Engineer: Which surface does this nanobody cover? Its target is a bacterial DUF1858 domain-containing protein.

Target sequence: MRPAPCRRGRSCYPMAEKKISGDMVINEVIRQYPWTLPIFHRYEVDSCCGGANTIAFAASMQGLDLDLILAELESAAAGEE

Starting nanobody: EVQLVESGGGLVQAGGSLRLSCAASGFTISGQSVTWYRQAPGKEREWVAAISLLGRINYADSVKGRFTISRDNSKNTVYLQMNSLKPEDTAVYYCNVLDFENEYRYRSYWGQGTQVTVSS

Structure prediction before any mutation:
Amino acid sequence: MRPAPCRRGRSCYPMAEKKISGDMVINEVIRQYPWTLPIFHRYEVDSCCGGANTIAFAASMQGLDLDLILAELESAAAGEE
Amino acid sequence: EVQLVESGGGLVQAGGSLRLSCAASGFTISGQSVTWYRQAPGKEREWVAAISLLGRINYADSVKGRFTISRDNSKNTVYLQMNSLKPEDTAVYYCNVLDFENEYRYRSYWGQGTQVTVSS
């Protein structure tokens, strides 16, 4: 299988490496990026022992859209200066 | 005993500056993540600025370029320098520490808060 050709005027570099994935533990993400805590709080996945779960597991248990949560978290993590 | 004390609040005119302090006792603040939150009357508490234990820093969009968080390990204190203040910055400001025992649990510690009032 051949790799897709690069679009004209764009770099052929891999997409920027994601900082947050669904297999990460919620509390470890909060530890590294404390400003993500309000995001987890809004989805109510960080209380008590819920923060010990992965993002994917917590989203699954509550019927939440994992891709939406991850996009919001990644945007927050990417905003650091 | 873990204790956090905020100070440095007050009344200031729009365009002015204040520096808030969050002094910690009972633990070393440089080894923990510290977040400044604020809460205006009738509104939910919102995060403002944070510094992680690894030194990652971030700000809420509404304060970027105006506020600067910093840490002084010799005084076990985290600061929030607030410049170009606006009336919408009026709130009680709290510092929060997340004290992680392991990847499964953390304790959240809060100070009592310091009032910031920005007049137009």
């Amino acid at each position: 299988m051949r790799p897709a050709p690069c679009r004209r005027g764009r770099s052929c570099y891999p997409m920027a490496e994601k900082k947050i994935s669904g297999d990460m533990v919620i509390n470890e993400v909060i530890r590294q990026y404390p400003w993500t805590l309000p995001i987890f709080h809004r989805y109510e996945v960080d209380s008590c022992c819920g923060g010990a779960n992965t993002i994917a597991f917590a989203a699954s248990m509550q019927g939440l859209d994992l891709d939406l949560i991850l996009a919001e978290l990644e945007s927050a993590a990417a905003g650091e200066e | 005993e873990v204790q956090l004390v905020e100070s440095g609040g007050g009344l200031v005119q729009a365009g002015g500056s204040l520096r808030l302090s969050c002094a910690a006792s009972g633990f070393t603040i440089s080894g923990q993540s510290v977040t400044w939150y604020r809460q205006a009357p009738g509104k939910e508490r919102e995060w403002v600025a944070a510094i992680s234990l690894l030194g990652r820093i971030n700000y809420a969009d509404s304060v970027k370029g105006r506020f600067t968080i910093s840490r002084d390990n010799s005084k076990n204190t985290v600061y929030l320098q607030m410049n170009s203040l606006k009336p919408e910055d009026t709130a009680v400001y709290y510092c929060n520490v997340l004290d992680f025992e392991n990847e499964y649990r953390y304790r959240s510690y809060w100070g009592q808060g310091t009032q910031v009032t920005v007049s137009s």

Analyst: A mostly helical patch, with hydrophobic P34, W35 and L37 in the middle, polar N27 and R31 on one flank, and acidic E80 and E81 at the chain's end. The binder's W47 and CDR2 meet W35, CDR2 reaches the acidic tail, and CDR3 covers N27, I30 and L37. All structures and binding outcomes here are computed, not measured. Numbering is sequential along each chain, with no antibody scheme.

Engineer: Is the S33R/R56I/L98Y/Y104I variant a poorer binder than its parent, the starting design?

Analyst: Yes, it is predicted to be much poorer, with no reliable pose. In the parent, R56 forms a salt bridge with target E80, which isoleucine cannot do. Arginine and tyrosine also add bulk where S33 and L98 meet target P34 and L37. Any of these could be responsible.

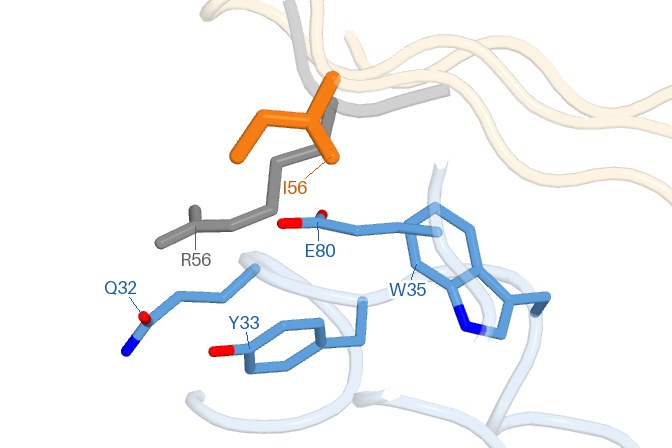
R56I, overlaid on the parent's pose near target Y33, W35 and E80, with the old side chain gray, the new one orange and target residues blue. Only one of the repeated predictions is pictured each time, with dashes for its possible hydrogen bonds; the description keeps to bonds found in a majority of the models.

Engineer: True or false: L53Q/I57K would cost the binder some binding.

Analyst: False; predicted binding is retained, and the parent stays. In CDR2, L53 rests against target R31, while glutamine only grazes it. K57 keeps the hydrogen bond that I57 makes to target E81, a link between backbones that needs no particular side chain.

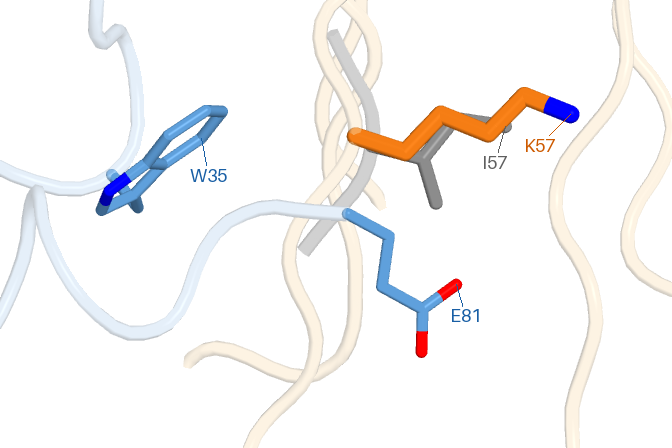
I57K, with target W35 and E81.

Engineer: Suppose T35F/Y106N were present. Would this become a poorer binder?

Analyst: Yes, far poorer in the prediction, which settles on no pose. T35 in CDR1 only brushes target P34, and a rigid phenyl ring may not fit there. Asparagine, meanwhile, removes the ring that Y106 in CDR3 lays against target N27.

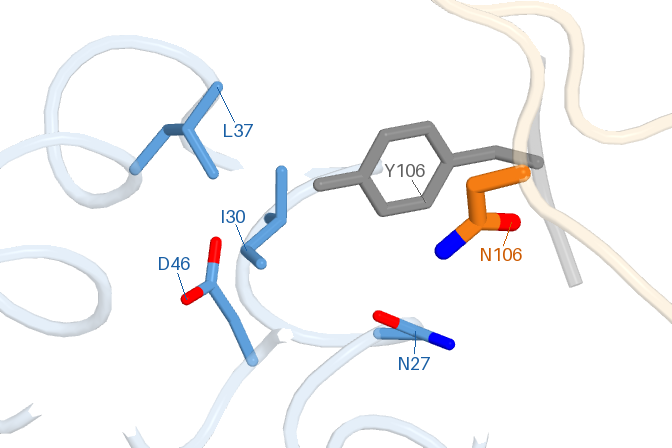
Y106N, overlaid on the parent's pose near target N27, I30, L37 and D46.

Engineer: What happens to binding in the A50G/S52M/Y104F/Y106L variant?

Analyst: It likely drops sharply, and the pose is uncertain. Glycine removes the methyl group that binder A50 sets against target W35, and methionine may crowd target P34 where small S52 fits. Y104 and Y106, both contacting target N27, change too, so the cause cannot be isolated.

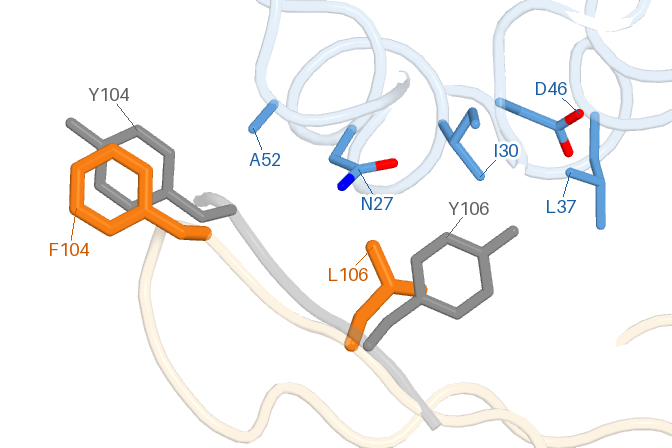
Y106L and Y104F, overlaid on the parent's pose near target N27, I30, L37, D46 and A52.

Engineer: Is R56L/F100G a poorer binder than the parent?

Analyst: Yes, it is predicted to be poorer, with no dependable placement. Leucine cannot replace the salt bridge from R56 to target E80. Glycine deletes the F100 ring that covers target N27, I30 and R31, and may loosen CDR3.

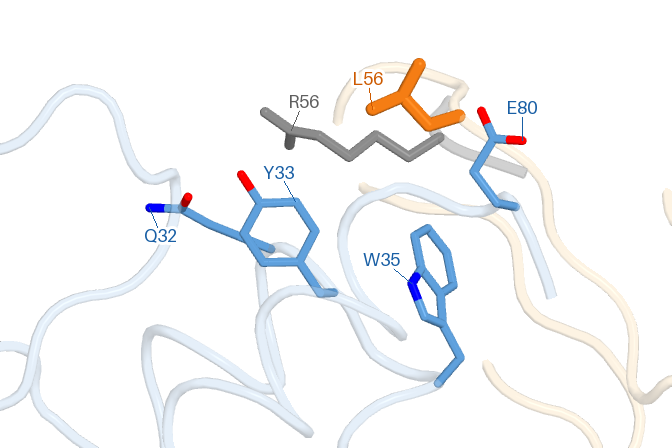
R56L, with target Q32, Y33, W35 and E80.

Engineer: True or false: S33F/N58I would cost some binding.

Analyst: True; the predicted loss is large, and no trustworthy pose emerges. In the parent, S33 hydrogen-bonds to the backbone of target R31, and N58 to that of target A76. Both replacements are hydrophobic, and neither side chain can make such a bond.

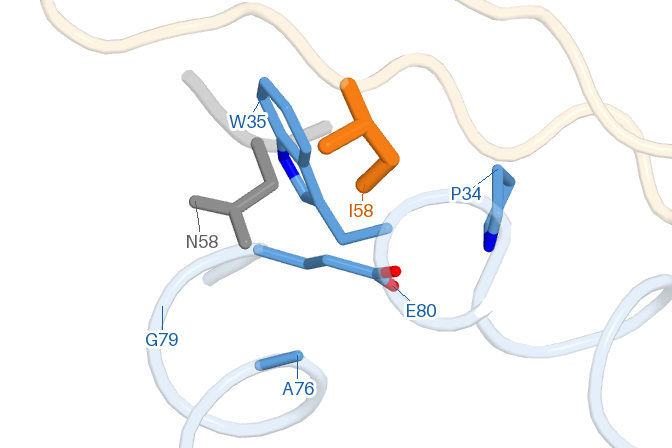
N58I, with target P34, W35, A76, G79 and E80.

Engineer: Suppose L53Q/Y59F were present. Would binding suffer?

Analyst: No, it is predicted to improve, and this becomes the parent. Q53 keeps leucine's contact with target R31 and adds a hydrogen bond, as an amide can with arginine. Binder Y106 also gains contact with target S47. Neither tyrosine nor phenylalanine at 59 steadily touches the target here. Since L53Q/I57K made no difference, glutamine cannot simply take the credit.

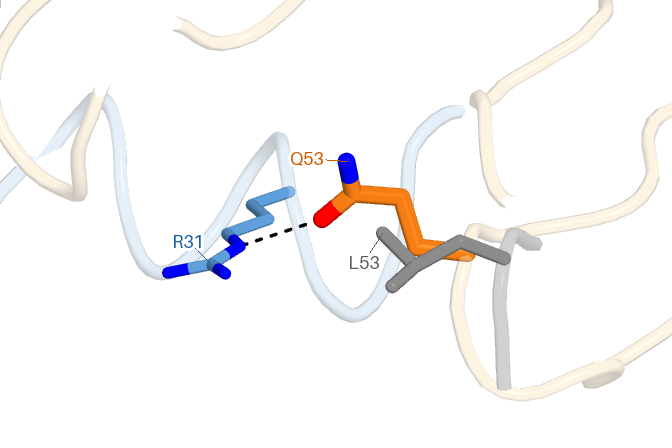
L53Q, with target R31.

Engineer: What happens to binding with I51S/I57Q/N58Y/Y106F?

Analyst: It likely falls a long way, with no clear pose. Tyrosine may be too large where N58 meets target W35, and F106 lacks the hydroxyl that presumably links Y106 to target S47. I51 and I57 hardly contact the target, though losing I51 might unsettle CDR2 itself.

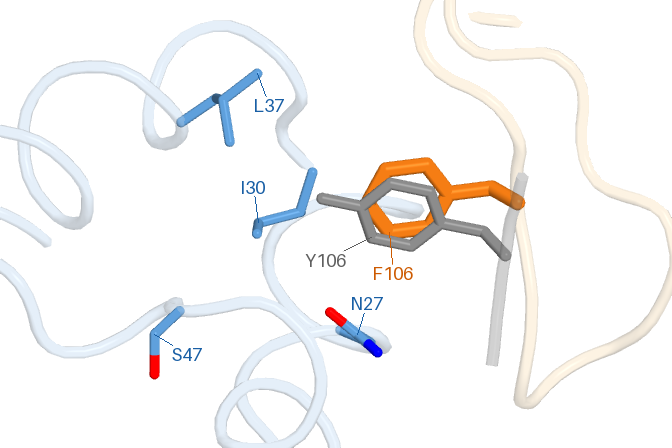
Y106F, with target N27, I30, L37 and S47.

Engineer: Is T35L/I57K a poorer binder than the parent?

Analyst: No, it is predicted to be better, so both mutations carry forward. Where T35 only brushes target P34, leucine reaches P34 and L37, plausibly filling a hydrophobic gap that phenylalanine may overfill. K57 makes the backbone bond to target E81, which I57 lacks in this parent. Binder S33 and N58 regain their bonds to the target's backbone, while Q53 loses its bond to target R31.

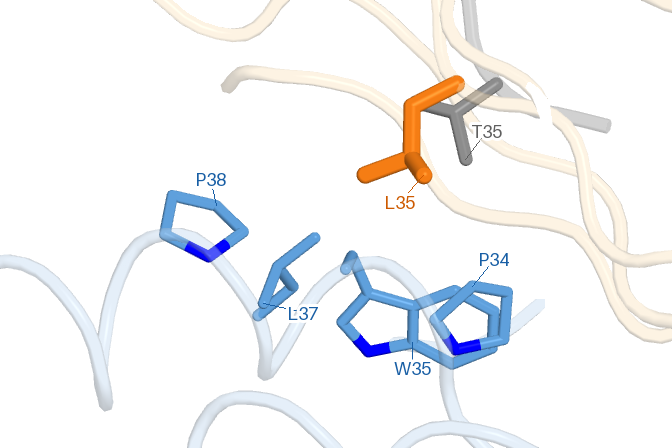
T35L, with target P34, W35, L37 and P38.

Engineer: True or false: R56K/L98A would cost some binding.

Analyst: True; computed binding falls steeply, and the pose is unresolved. Lysine keeps the charge but lacks the broad, flat end of R56, a residue that lies against target Y33 and W35 while pairing with E80. Alanine shortens L98, which contacts target L37. Either change could explain the loss.

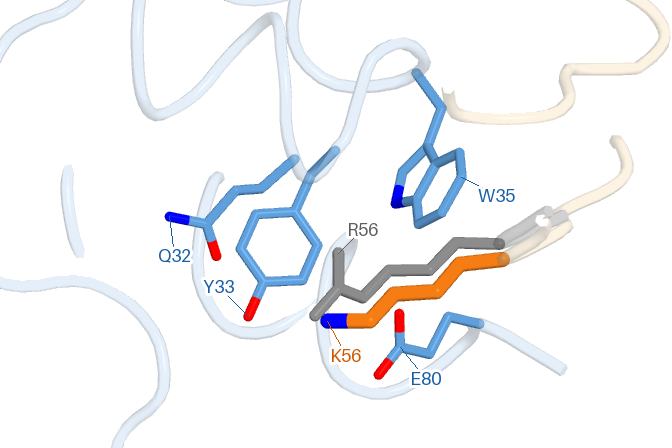
R56K, with target Q32, Y33, W35 and E80.

Engineer: Suppose I51V/L98G/F100W/Y106R were present. Would this be a poorer binder?

Analyst: Yes, a much poorer one by prediction, and the pose shifts. G98 keeps little of leucine's contact with target L37, R106 loses tyrosine's hold on target N27 and S47, and V51 stays marginal. W100 leaves phenylalanine's site for a broader patch including target I26, L37 and F40, while binder N58 loses its bond to target A76. Extensive contact by one residue need not make a better interface.

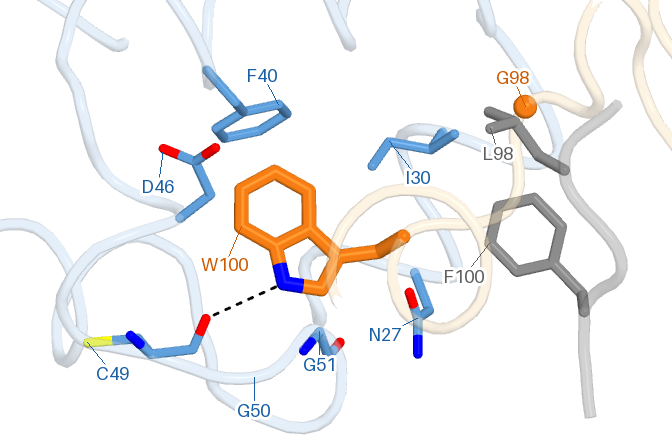
F100W and L98G, with the parent overlaid on the variant's pose near target N27, I30, F40, D46, C49, G50 and G51.

Engineer: What happens to binding with Q53L/K57I?

Analyst: It likely goes down, so Q53 and K57 stay. Both reverted residues keep their contacts, L53 with target R31 and I57 with the backbone of target E81. Binder L35 loses touch with target L37, but the contacts explain little else. The same swap in the other direction was neutral earlier, which suggests that context matters.

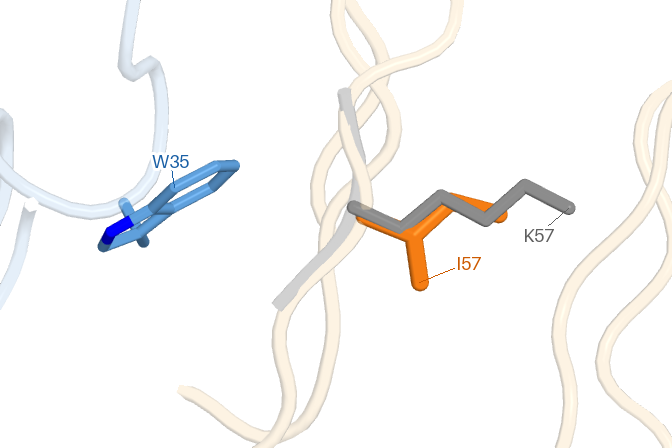
K57I, with target W35.

Engineer: Is S52L/F59T a poorer binder than the parent?

Analyst: Yes, far poorer in the model, with no convincing pose. S52 sits against target P34, where branched leucine may lack room. Threonine also removes the F59 ring, which in this parent contacts target E81.

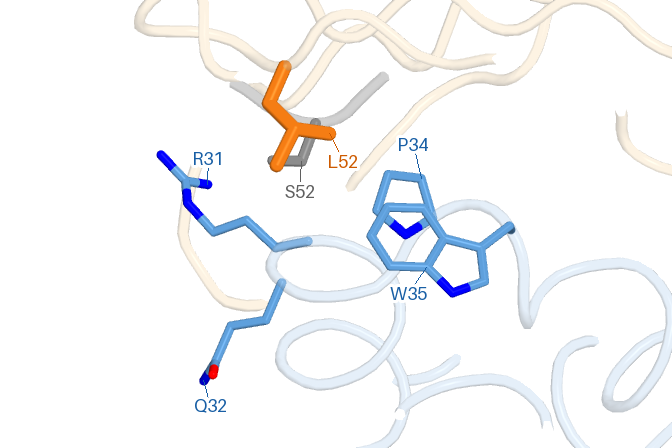
S52L, with target R31, Q32, P34 and W35.

Engineer: True or false: L98D/Y106R would cost some binding.

Analyst: True; a heavy loss is predicted, and the placement is uncertain. Aspartate puts a charge where L98 meets hydrophobic target L37, and burying charge is usually costly. Arginine replaces the Y106 ring that contacts target N27 and S47.

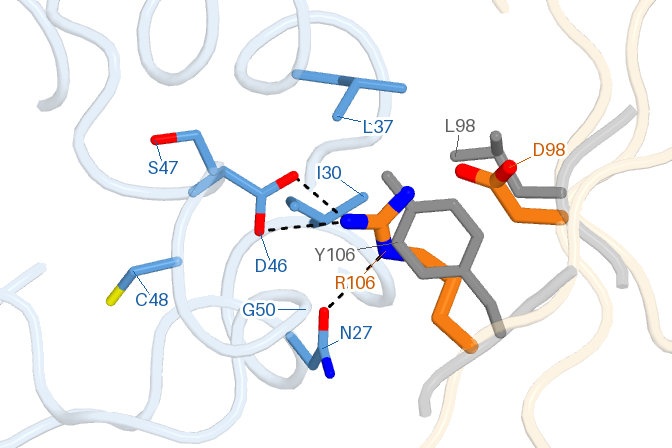
Y106R and L98D, with target N27, I30, L37, D46, S47, C48 and G50.

Engineer: Suppose S52K/N58R/N96D/Y106S were present. Would binding suffer?

Analyst: Yes, it is expected to suffer badly, with no credible pose. Long, charged side chains replace compact S52 and N58 beside target P34 and W35, perhaps crowding them. N96, which skims target L37, becomes charged, and serine removes the ring facing target N27.

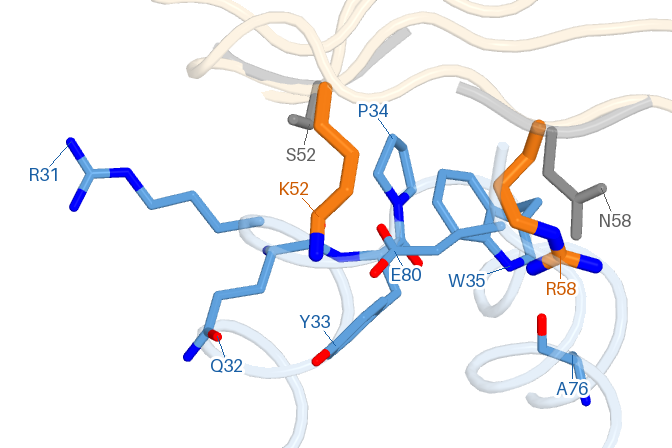
N58R and S52K, overlaid on the parent's pose near target R31, Q32, Y33, P34, W35, A76 and E80.

Engineer: What happens to binding with S52N/F59K/F100W/Y106F?

Analyst: It likely goes up, and this becomes the parent. N52 keeps serine's contact with target P34 and adds a hydrogen bond to the backbone of target Q32. K59 adds a salt bridge to target E81, which phenylalanine only touches. W100 covers target N27, I30 and R31 as F100 does, this time with L98 intact. F106 keeps target N27 but gives up S47, and binder S33 loses its bond to target R31. The new polar links may outweigh those losses, though no mutation is isolated.

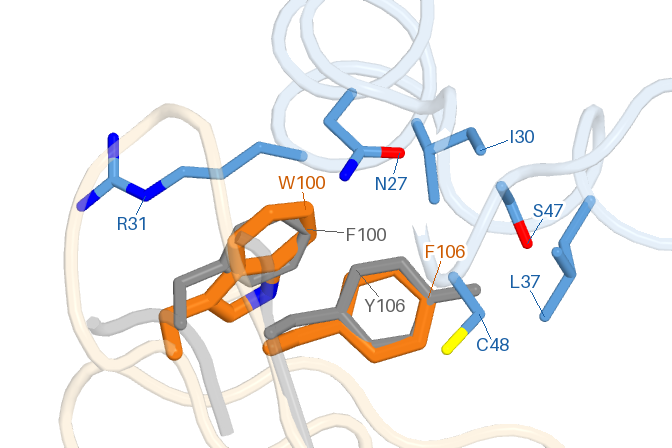
F100W and Y106F, with target N27, I30, R31, L37, S47 and C48.

Engineer: Is R56V/F106Y a poorer binder than the parent?

Analyst: Yes, it is predicted to be poorer, and the parent stays. Valine still touches target E80 but loses arginine's salt bridge and its contacts with target Q32 and Y33. Binder K57 and K59 also lose packing against target E81. Y106 restores the hydrogen bond to target S47, which apparently cannot make up for a looser hold on the tail.

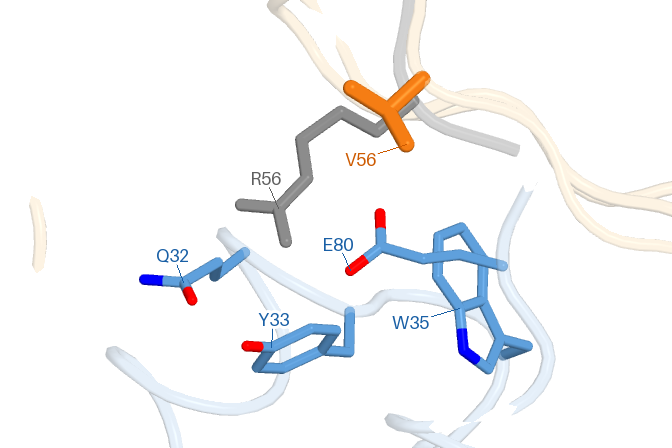
R56V, with target Q32, Y33, W35 and E80.

Engineer: Which design comes out best overall?

Analyst: The one carrying T35L/S52N/L53Q/I57K/Y59K/F100W/Y106F. It is predicted to bind far better than the start, with a confidently modelled interface.

Final sequence: EVQLVESGGGLVQAGGSLRLSCAASGFTISGQSVLWYRQAPGKEREWVAAINQLGRKNKADSVKGRFTISRDNSKNTVYLQMNSLKPEDTAVYYCNVLDWENEYRFRSYWGQGTQVTVSS

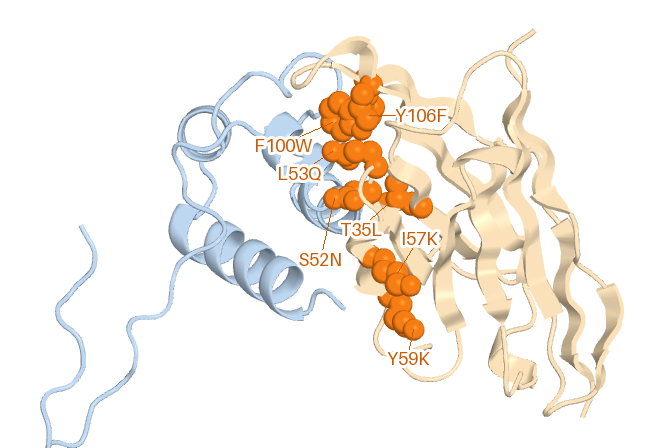
The whole final complex, with the target pale blue, the binder pale orange and side chains that differ from the start as orange spheres.

Engineer: So what does this target want from a binder?

Analyst: The predictions favor hydrophobic cover in the middle: binder W47 and A50 on target W35, and leucines at 35 and 98 on target L37. Around that they favor compact polar residues, with N52 and N58 bonding to the backbone of target Q32 and A76, and Q53 beside target R31. The acidic tail suits positive charge, with binder R56 pairing with E80, and K57 and K59 beside E81. The N27 flank suits aromatic rings at binder positions 100, 104 and 106.

They disfavor replacing R56, N58 or L98, putting bulky side chains at 33 or longer ones than asparagine at 52, and removing the rings at 100 or 106. Every variant combines mutations, so these preferences are inferred from patterns, and real binding remains unknown.